Designing a minibinder for an MmcQ-like protein

The target is an MmcQ-like protein from Micrococcales, possibly a single domain of it. Its binding site consists mostly of strands and loops, and the binder is a helical protein of 67 residues.

Target sequence: MDSDTLLALCLSYNGTYEDHPFGEDTTVIKVRATPTSASKMFALLWITPNTTRINLKCEPALATQLRRTHPWITPGYHMNKTHWNTLTIRTGEPVDDRLIHDLIEDSYDLVVASLPRRDQRLLSWPPSEENVGK

Starting binder: SEAEALALFEAFRNSPDFDQFVDDWDSPEEVAARTPEERARRREEVAREEFDGLMEFFRELAEAQAQ

Predicted starting complex, target first:
Amino acid sequence: MDSDTLLALCLSYNGTYEDHPFGEDTTVIKVRATPTSASKMFALLWITPNTTRINLKCEPALATQLRRTHPWITPGYHMNKTHWNTLTIRTGEPVDDRLIHDLIEDSYDLVVASLPRRDQRLLSWPPSEENVGK
Amino acid sequence: SEAEALALFEAFRNSPDFDQFVDDWDSPEEVAARTPEERARRREEVAREEFDGLMEFFRELAEAQAQ
């Protein structure tokens, strides 16, 4: 899965947007219920020509298991290693695209579950074209 | 450029938005349990680790461009 596909997938979920607090060289993907609601990060990407690294939130027991069985999944890069994994995806190297898709969705779902209940309800409603098959 | 990214990093780490970035890495229970001194220490820890990550990113980018 290339970096453009990864970004598009991260941005396919309700309430998502990209932010560049460190400039264009890093991408933080956040979720918020409305434009005035508090947001939370669920993905951080570092993209070079040869390698994409994506940090995703993961349940601690699953995170530990994934690291043991997948050499391209490591403890969260620089941050909270209990709750985050780093996926290292090299250009042209085959990886499990279905697993990557599932881990992005899991990170989004974990972060949404930590929001106020009102925000969770707003994010579960299909008020946008993203929820109708975009 | 590296210089522009470092300037943006410094501005961000000194902004209120950085507090939320720090909290986003940790569980709500971990955040709620912190004393003011622990929050300040965690803030500096995250800033240092993010600076190191940014430096590593630029090193890798330079190596890729040299190939």

At the start, binder helix 1 covers target F22, helix 2 lies against target M41, and helix 4 runs past target H78, W46 and P49. All structures and outcomes here are computed rather than measured, with each effect drawn from a comparison of predicted interfaces.

The first candidate, W25→L/F57→H/L61→R, is predicted to bind far more avidly than the starting design. Binder L25 gives up some of tryptophan's reach but keeps target M41, M79 and a backbone hydrogen bond to W84. Binder H57 still rests on target D25 and W46, while R61 leaves target P49 for a salt bridge with D25. Polar partners plausibly suit that acid better, though no change is tested alone. All three are carried forward.

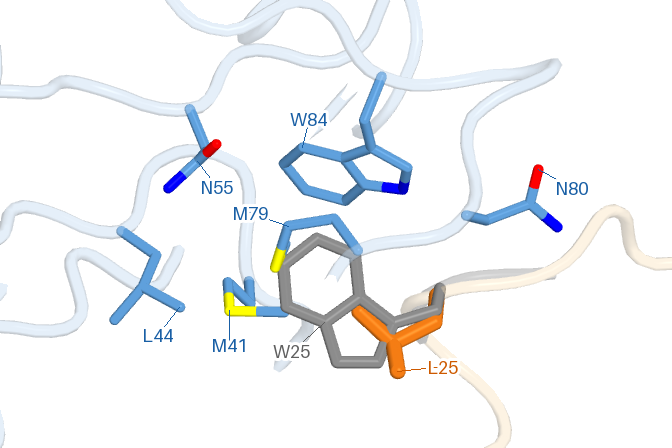
W25→L, with the old side chain gray, the new one orange, and target residues including M41, M79 and W84 blue. Here and below, any dashes link polar atoms that lie close in one sampled model; some don't hold up in repeat predictions, and the text doesn't count them.

L54→Y/E56→W/H57→L, placed in the best design so far, shifts predicted binding sharply for the worse. Binder Y54 adds hydrogen bonds to target T26 and the F22 backbone, and L57 keeps histidine's neighbors. However, W56 abandons the hydrogen bonds to target Y77 and H78, and binder D24 loses target K40 and M41. These losses may outweigh the gains.

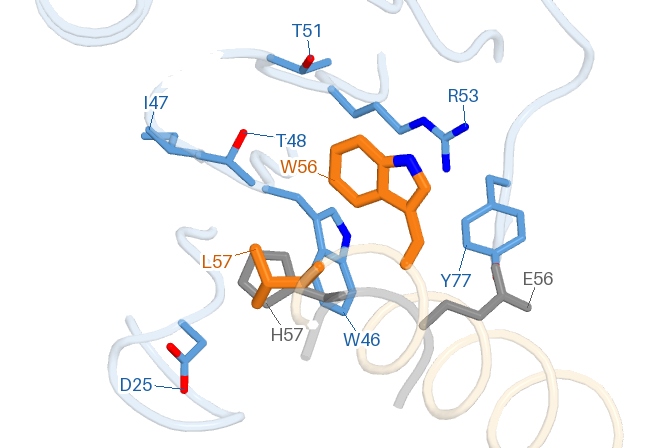
H57→L and E56→W among target D25, W46, T48, R53 and Y77.

The computed verdict on L8→A/E30→N/E56→G/F58→A is greatly reduced binding. Binder E30 had hydrogen-bonded to target H83, and E56 to target Y77 and H78. The candidate cannot be placed reliably, so its contacts are unknown. A glycine and two shortened hydrophobic side chains could loosen the helices.

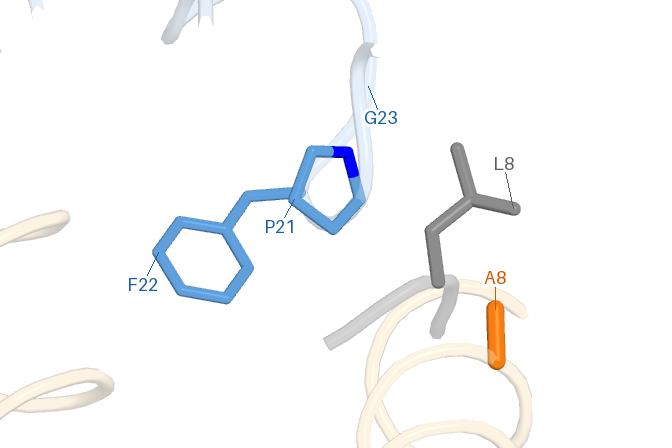
L8→A, overlaid on the earlier pose, near target P21, F22 and G23.

The binder with F21→N/G53→E/H57→F/A64→L is expected to bind far less avidly than the best design so far. No dependable arrangement emerges. Asparagine may be a poor substitute for binder F21 against the nonpolar target M41, and glutamate may crowd the spot where G53 grazes target W46 and H78.

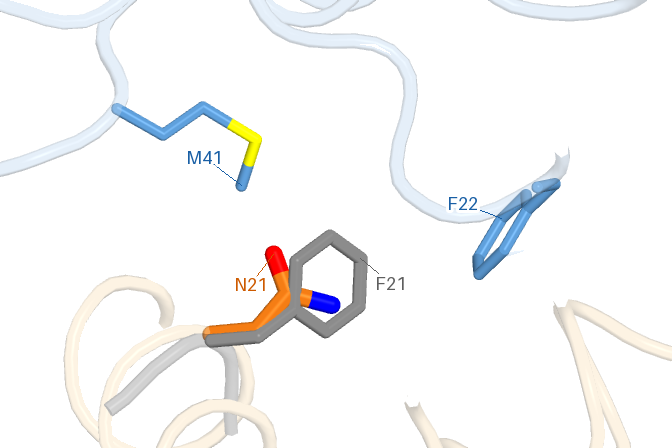
F21→N, overlaid on the earlier pose, beside target F22 and M41.

L8→Y/D24→E/S27→T gives a strongly unfavorable shift in modelled binding. Binder D24 had hydrogen-bonded to the target M41 backbone, S27 had touched target H83, and L8 had brushed target P21. Each replacement is larger and might disturb the fit, but the new geometry is too uncertain to tell.

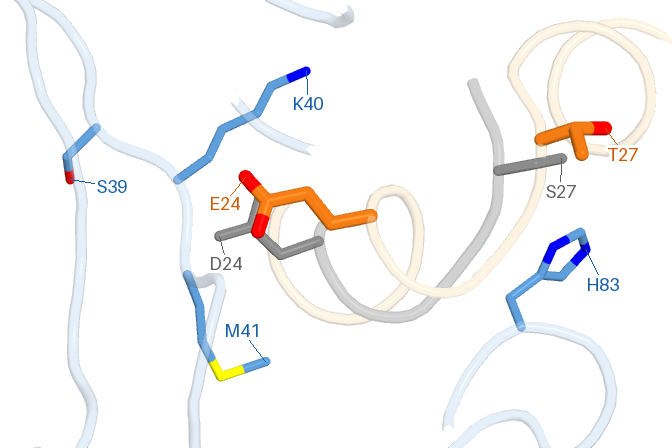
D24→E and S27→T with target K40, M41 and H83.

For A5→R/D24→E/H57→D/F58→Y, the predicted verdict is much weaker binding. Binder A5 and F58 had little contact to lose. With no trustworthy pose, we can only infer that lengthening D24 strains its bond to the target backbone, or that binder D57 repels target D25.

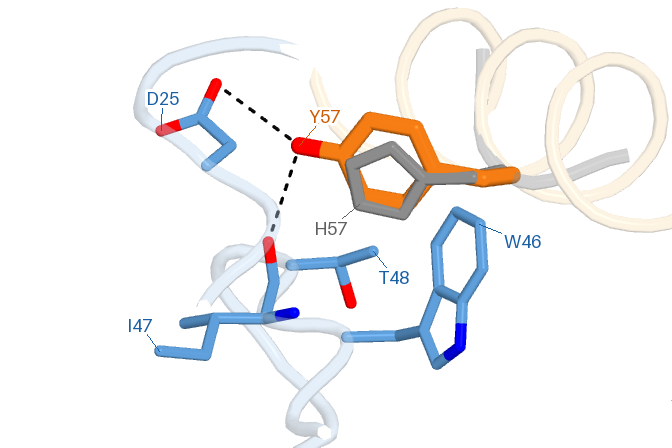

H57→Y with target D25, W46, I47 and T48.Tried just before that candidate, and on the same parent, E49→A/H57→Y/A64→D also receives a verdict of greatly reduced predicted binding. Binder Y57 adds hydrogen bonds to target D25 and the I47 backbone, and D64 adds one to target T48, while A49 retains only its backbone bond to target H78. The contacts do not readily explain so large a drop. Neither this candidate nor the one carrying A5→R/D24→E/H57→D/F58→Y is kept.



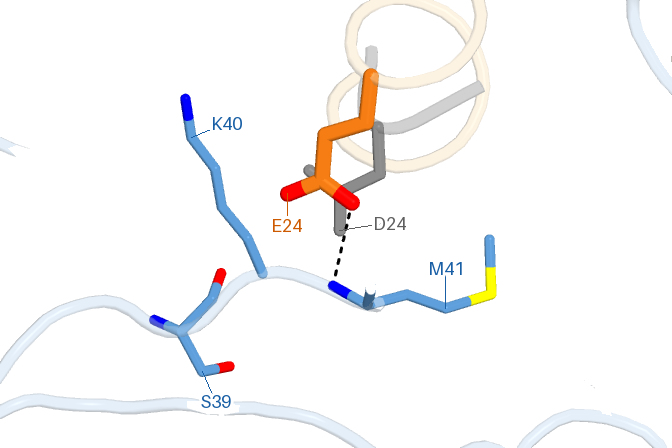
D24→E beside target S39, K40 and M41.

F21→L/E56→R/F58→L/A64→V shifts predicted binding steeply downward and leaves the binder's placement unresolved. The changes shrink binder F21, which had leaned on target M41, and reverse the charge that faced target Y77 and H78. Either could contribute.

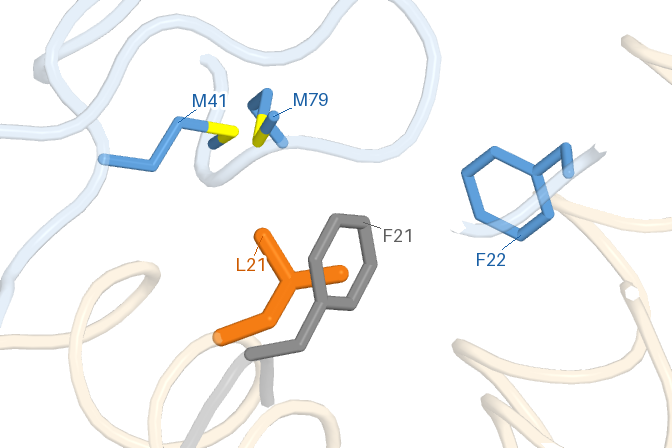
F21→L near target F22, M41 and M79.

The modelled verdict on E56→P/E60→K/A64→H is far weaker binding. No reliable complex results. Proline probably distorts helix 4, and lysine puts a positive charge where binder E60 had formed a salt bridge with target R53.

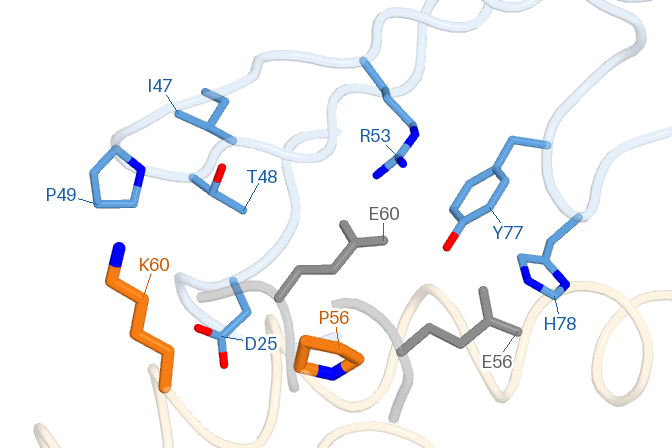
E60→K and E56→P, overlaid on the earlier pose, with target R53, Y77 and H78.

The binder with R42→Y/L54→H/H57→R/A64→L is predicted to bind far less avidly than the best design so far. Binder Y42 gains a hydrogen bond to target N80, but H54 moves from target W46 to F22. Binder R57 loses target D25, and L64 trades target P49 and N50 for T48. Poorer packing along helix 4 is a possible cause.

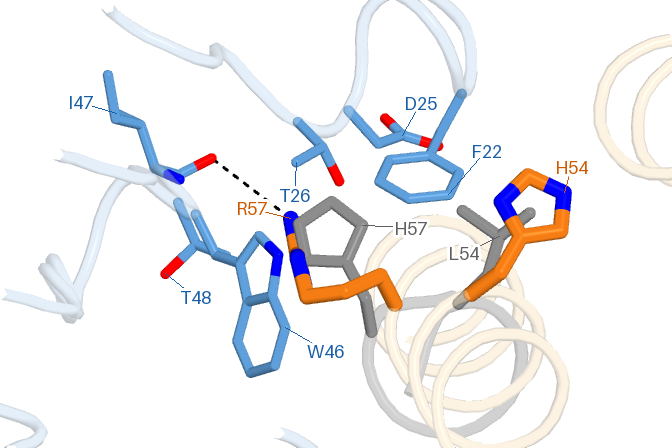
H57→R and L54→H among target F22, D25 and W46.

L54→Y/R61→Y, placed in the best design so far, unfavorably shifts computed binding. Binder Y54 again reaches the target F22 backbone, while binder E50 loses its contact with that residue. Binder Y61 lies against target D25, T48 and P49 but cannot form arginine's salt bridge, which suggests that extra packing does not replace the charge pair.

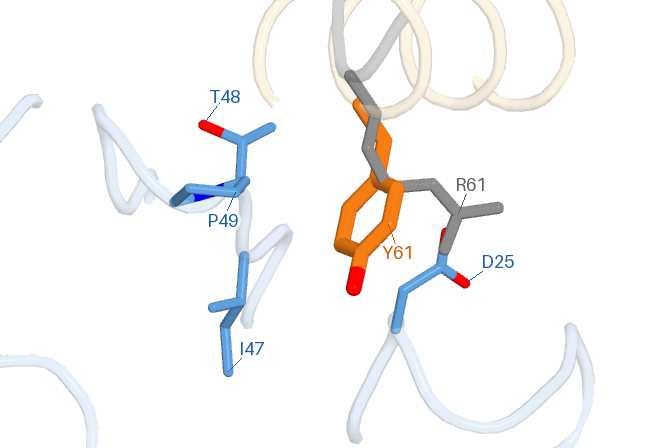
R61→Y with target D25, T48 and P49.

The verdict on L8→I/F12→I/E49→F is a large predicted loss of binding. Binder F12 had covered target P21 and F22, and the E49 side chain had hydrogen-bonded to target H78. The new contacts are uncertain, but isoleucine offers no flat ring and phenylalanine no carboxylate.

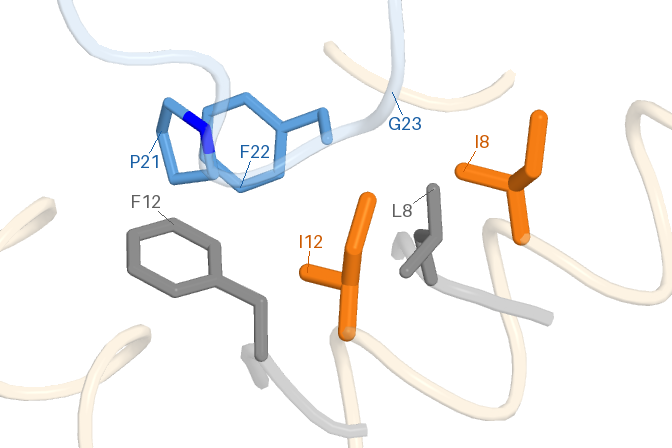
F12→I and L8→I beside target P21, F22 and G23.

With F12→H/E30→I/H57→I, the binder is expected to hold the target far less avidly. It finds no convincing placement. The changes may mismatch the surface, setting a polar ring by the nonpolar target P21 and F22, and nonpolar side chains by target H83 and D25.

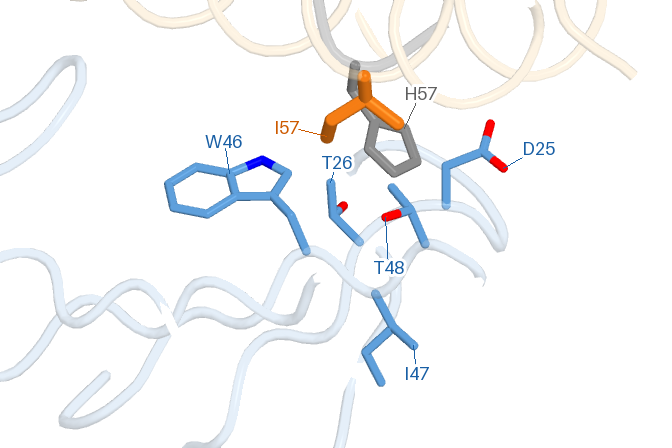
H57→I near target D25, T26 and W46.

E50→Q/A64→E, placed in the best design so far, favorably shifts predicted binding. Binder Q50 stays on target F22 and adds a hydrogen bond to the H78 backbone, perhaps because an amide can donate one. Where alanine only touched target P49 and N50, binder E64 hydrogen-bonds to target T48, T51 and the N50 backbone. Either change may supply the gain, and both are kept.

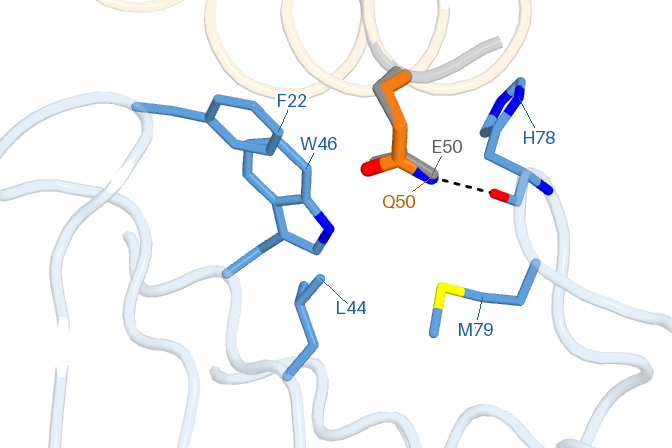
E50→Q among target F22, W46 and H78.

The computed verdict on P28→D/F51→R/G53→A/E60→D is improved binding. Binder D28 forms a salt bridge with target K40, where proline had hardly met the target. Binder A53 settles on target W46 and H78, and may steady the helix better than glycine. Binder D60 keeps the bridge to target R53 but loses T48, T51 and R90, and binder position 51 has no lasting contact before or after. The credit cannot be divided, and all four changes go forward.

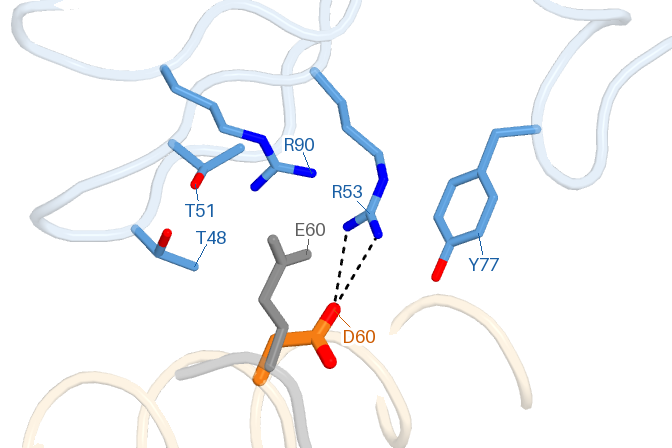
E60→D with target T48, T51, R53 and R90.

The binder with D24→P/L54→V/E64→L is predicted to bind far less avidly than the best design so far. Binder P24 gains backbone hydrogen bonds to target K57 and W84 but loses aspartate's bond to M41. Binder V54 keeps target W46 and adds F22, whereas L64 forfeits all of glutamate's contacts. The lost side-chain hydrogen bonds are a likely cost.

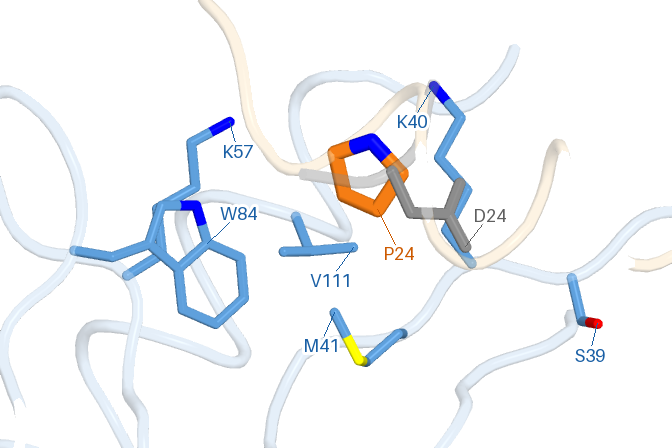
D24→P beside target K40, M41, K57 and W84.

F21→L/L54→Y shifts modelled binding unfavorably. Binder F21 had spanned target F22, M41 and L44, and leucine reaches only M41. Binder Y54 again bonds to the target F22 backbone, but binder Q50 loses its hold on that residue. Thinner packing around target F22 may explain the decline.

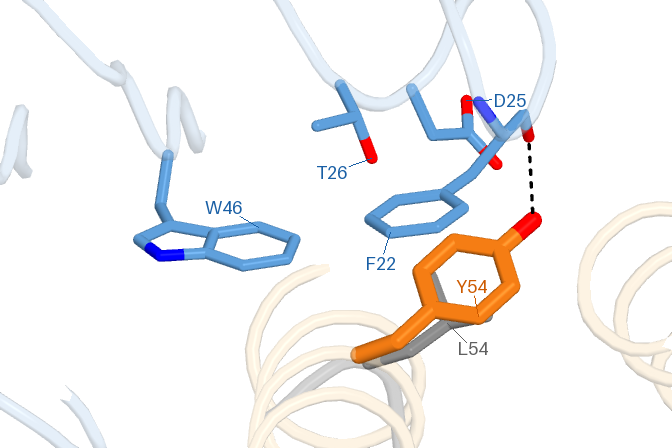
L54→Y with target F22, T26 and W46.

The best design overall combines W25→L/F57→H/L61→R, E50→Q/A64→E and P28→D/F51→R/G53→A/E60→D. Its interface is modelled with confidence, and it is predicted to bind far better than the start.

Final binder: SEAEALALFEAFRNSPDFDQFVDDLDSDEEVAARTPEERARRREEVAREQRDALMEHFRDRAEEQAQ

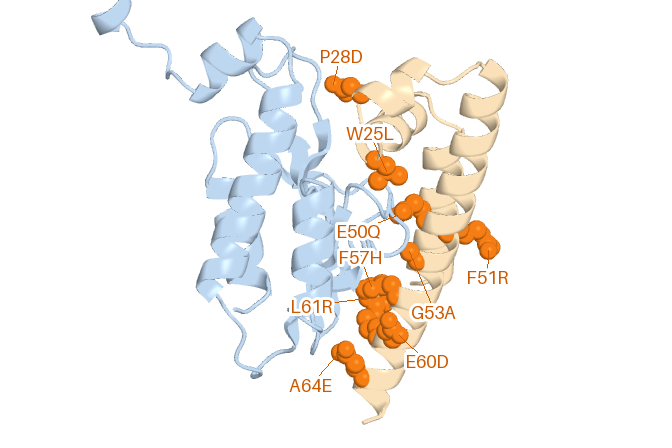
The final complex, with the target pale blue, the binder pale orange, and side chains that differ from the start as orange spheres.

The predictions favor a hydrophobic center edged by matched polar groups. Binder L8, F9, F12 and F21 surround target F22, binder F21 and L25 cover target M41, and the compact A53 and L54 meet target W46. Around them, binder D28, D60 and R61 pair with the opposite charges of target K40, R53 and D25, and binder H57 sits against target D25 and W46. Hydrogen bonds join binder D24 to the target M41 backbone, binder E49, Q50 and E56 to target H78, and binder E64 to target T48, N50 and T51.

The predictions disfavor candidates that shrink binder F12 or F21, put tyrosine at 54, or replace D24, E49, E56, H57 or R61, even when new hydrogen bonds appear. Because every candidate carries several changes, these preferences describe combinations, and the role of any single residue remains an inference.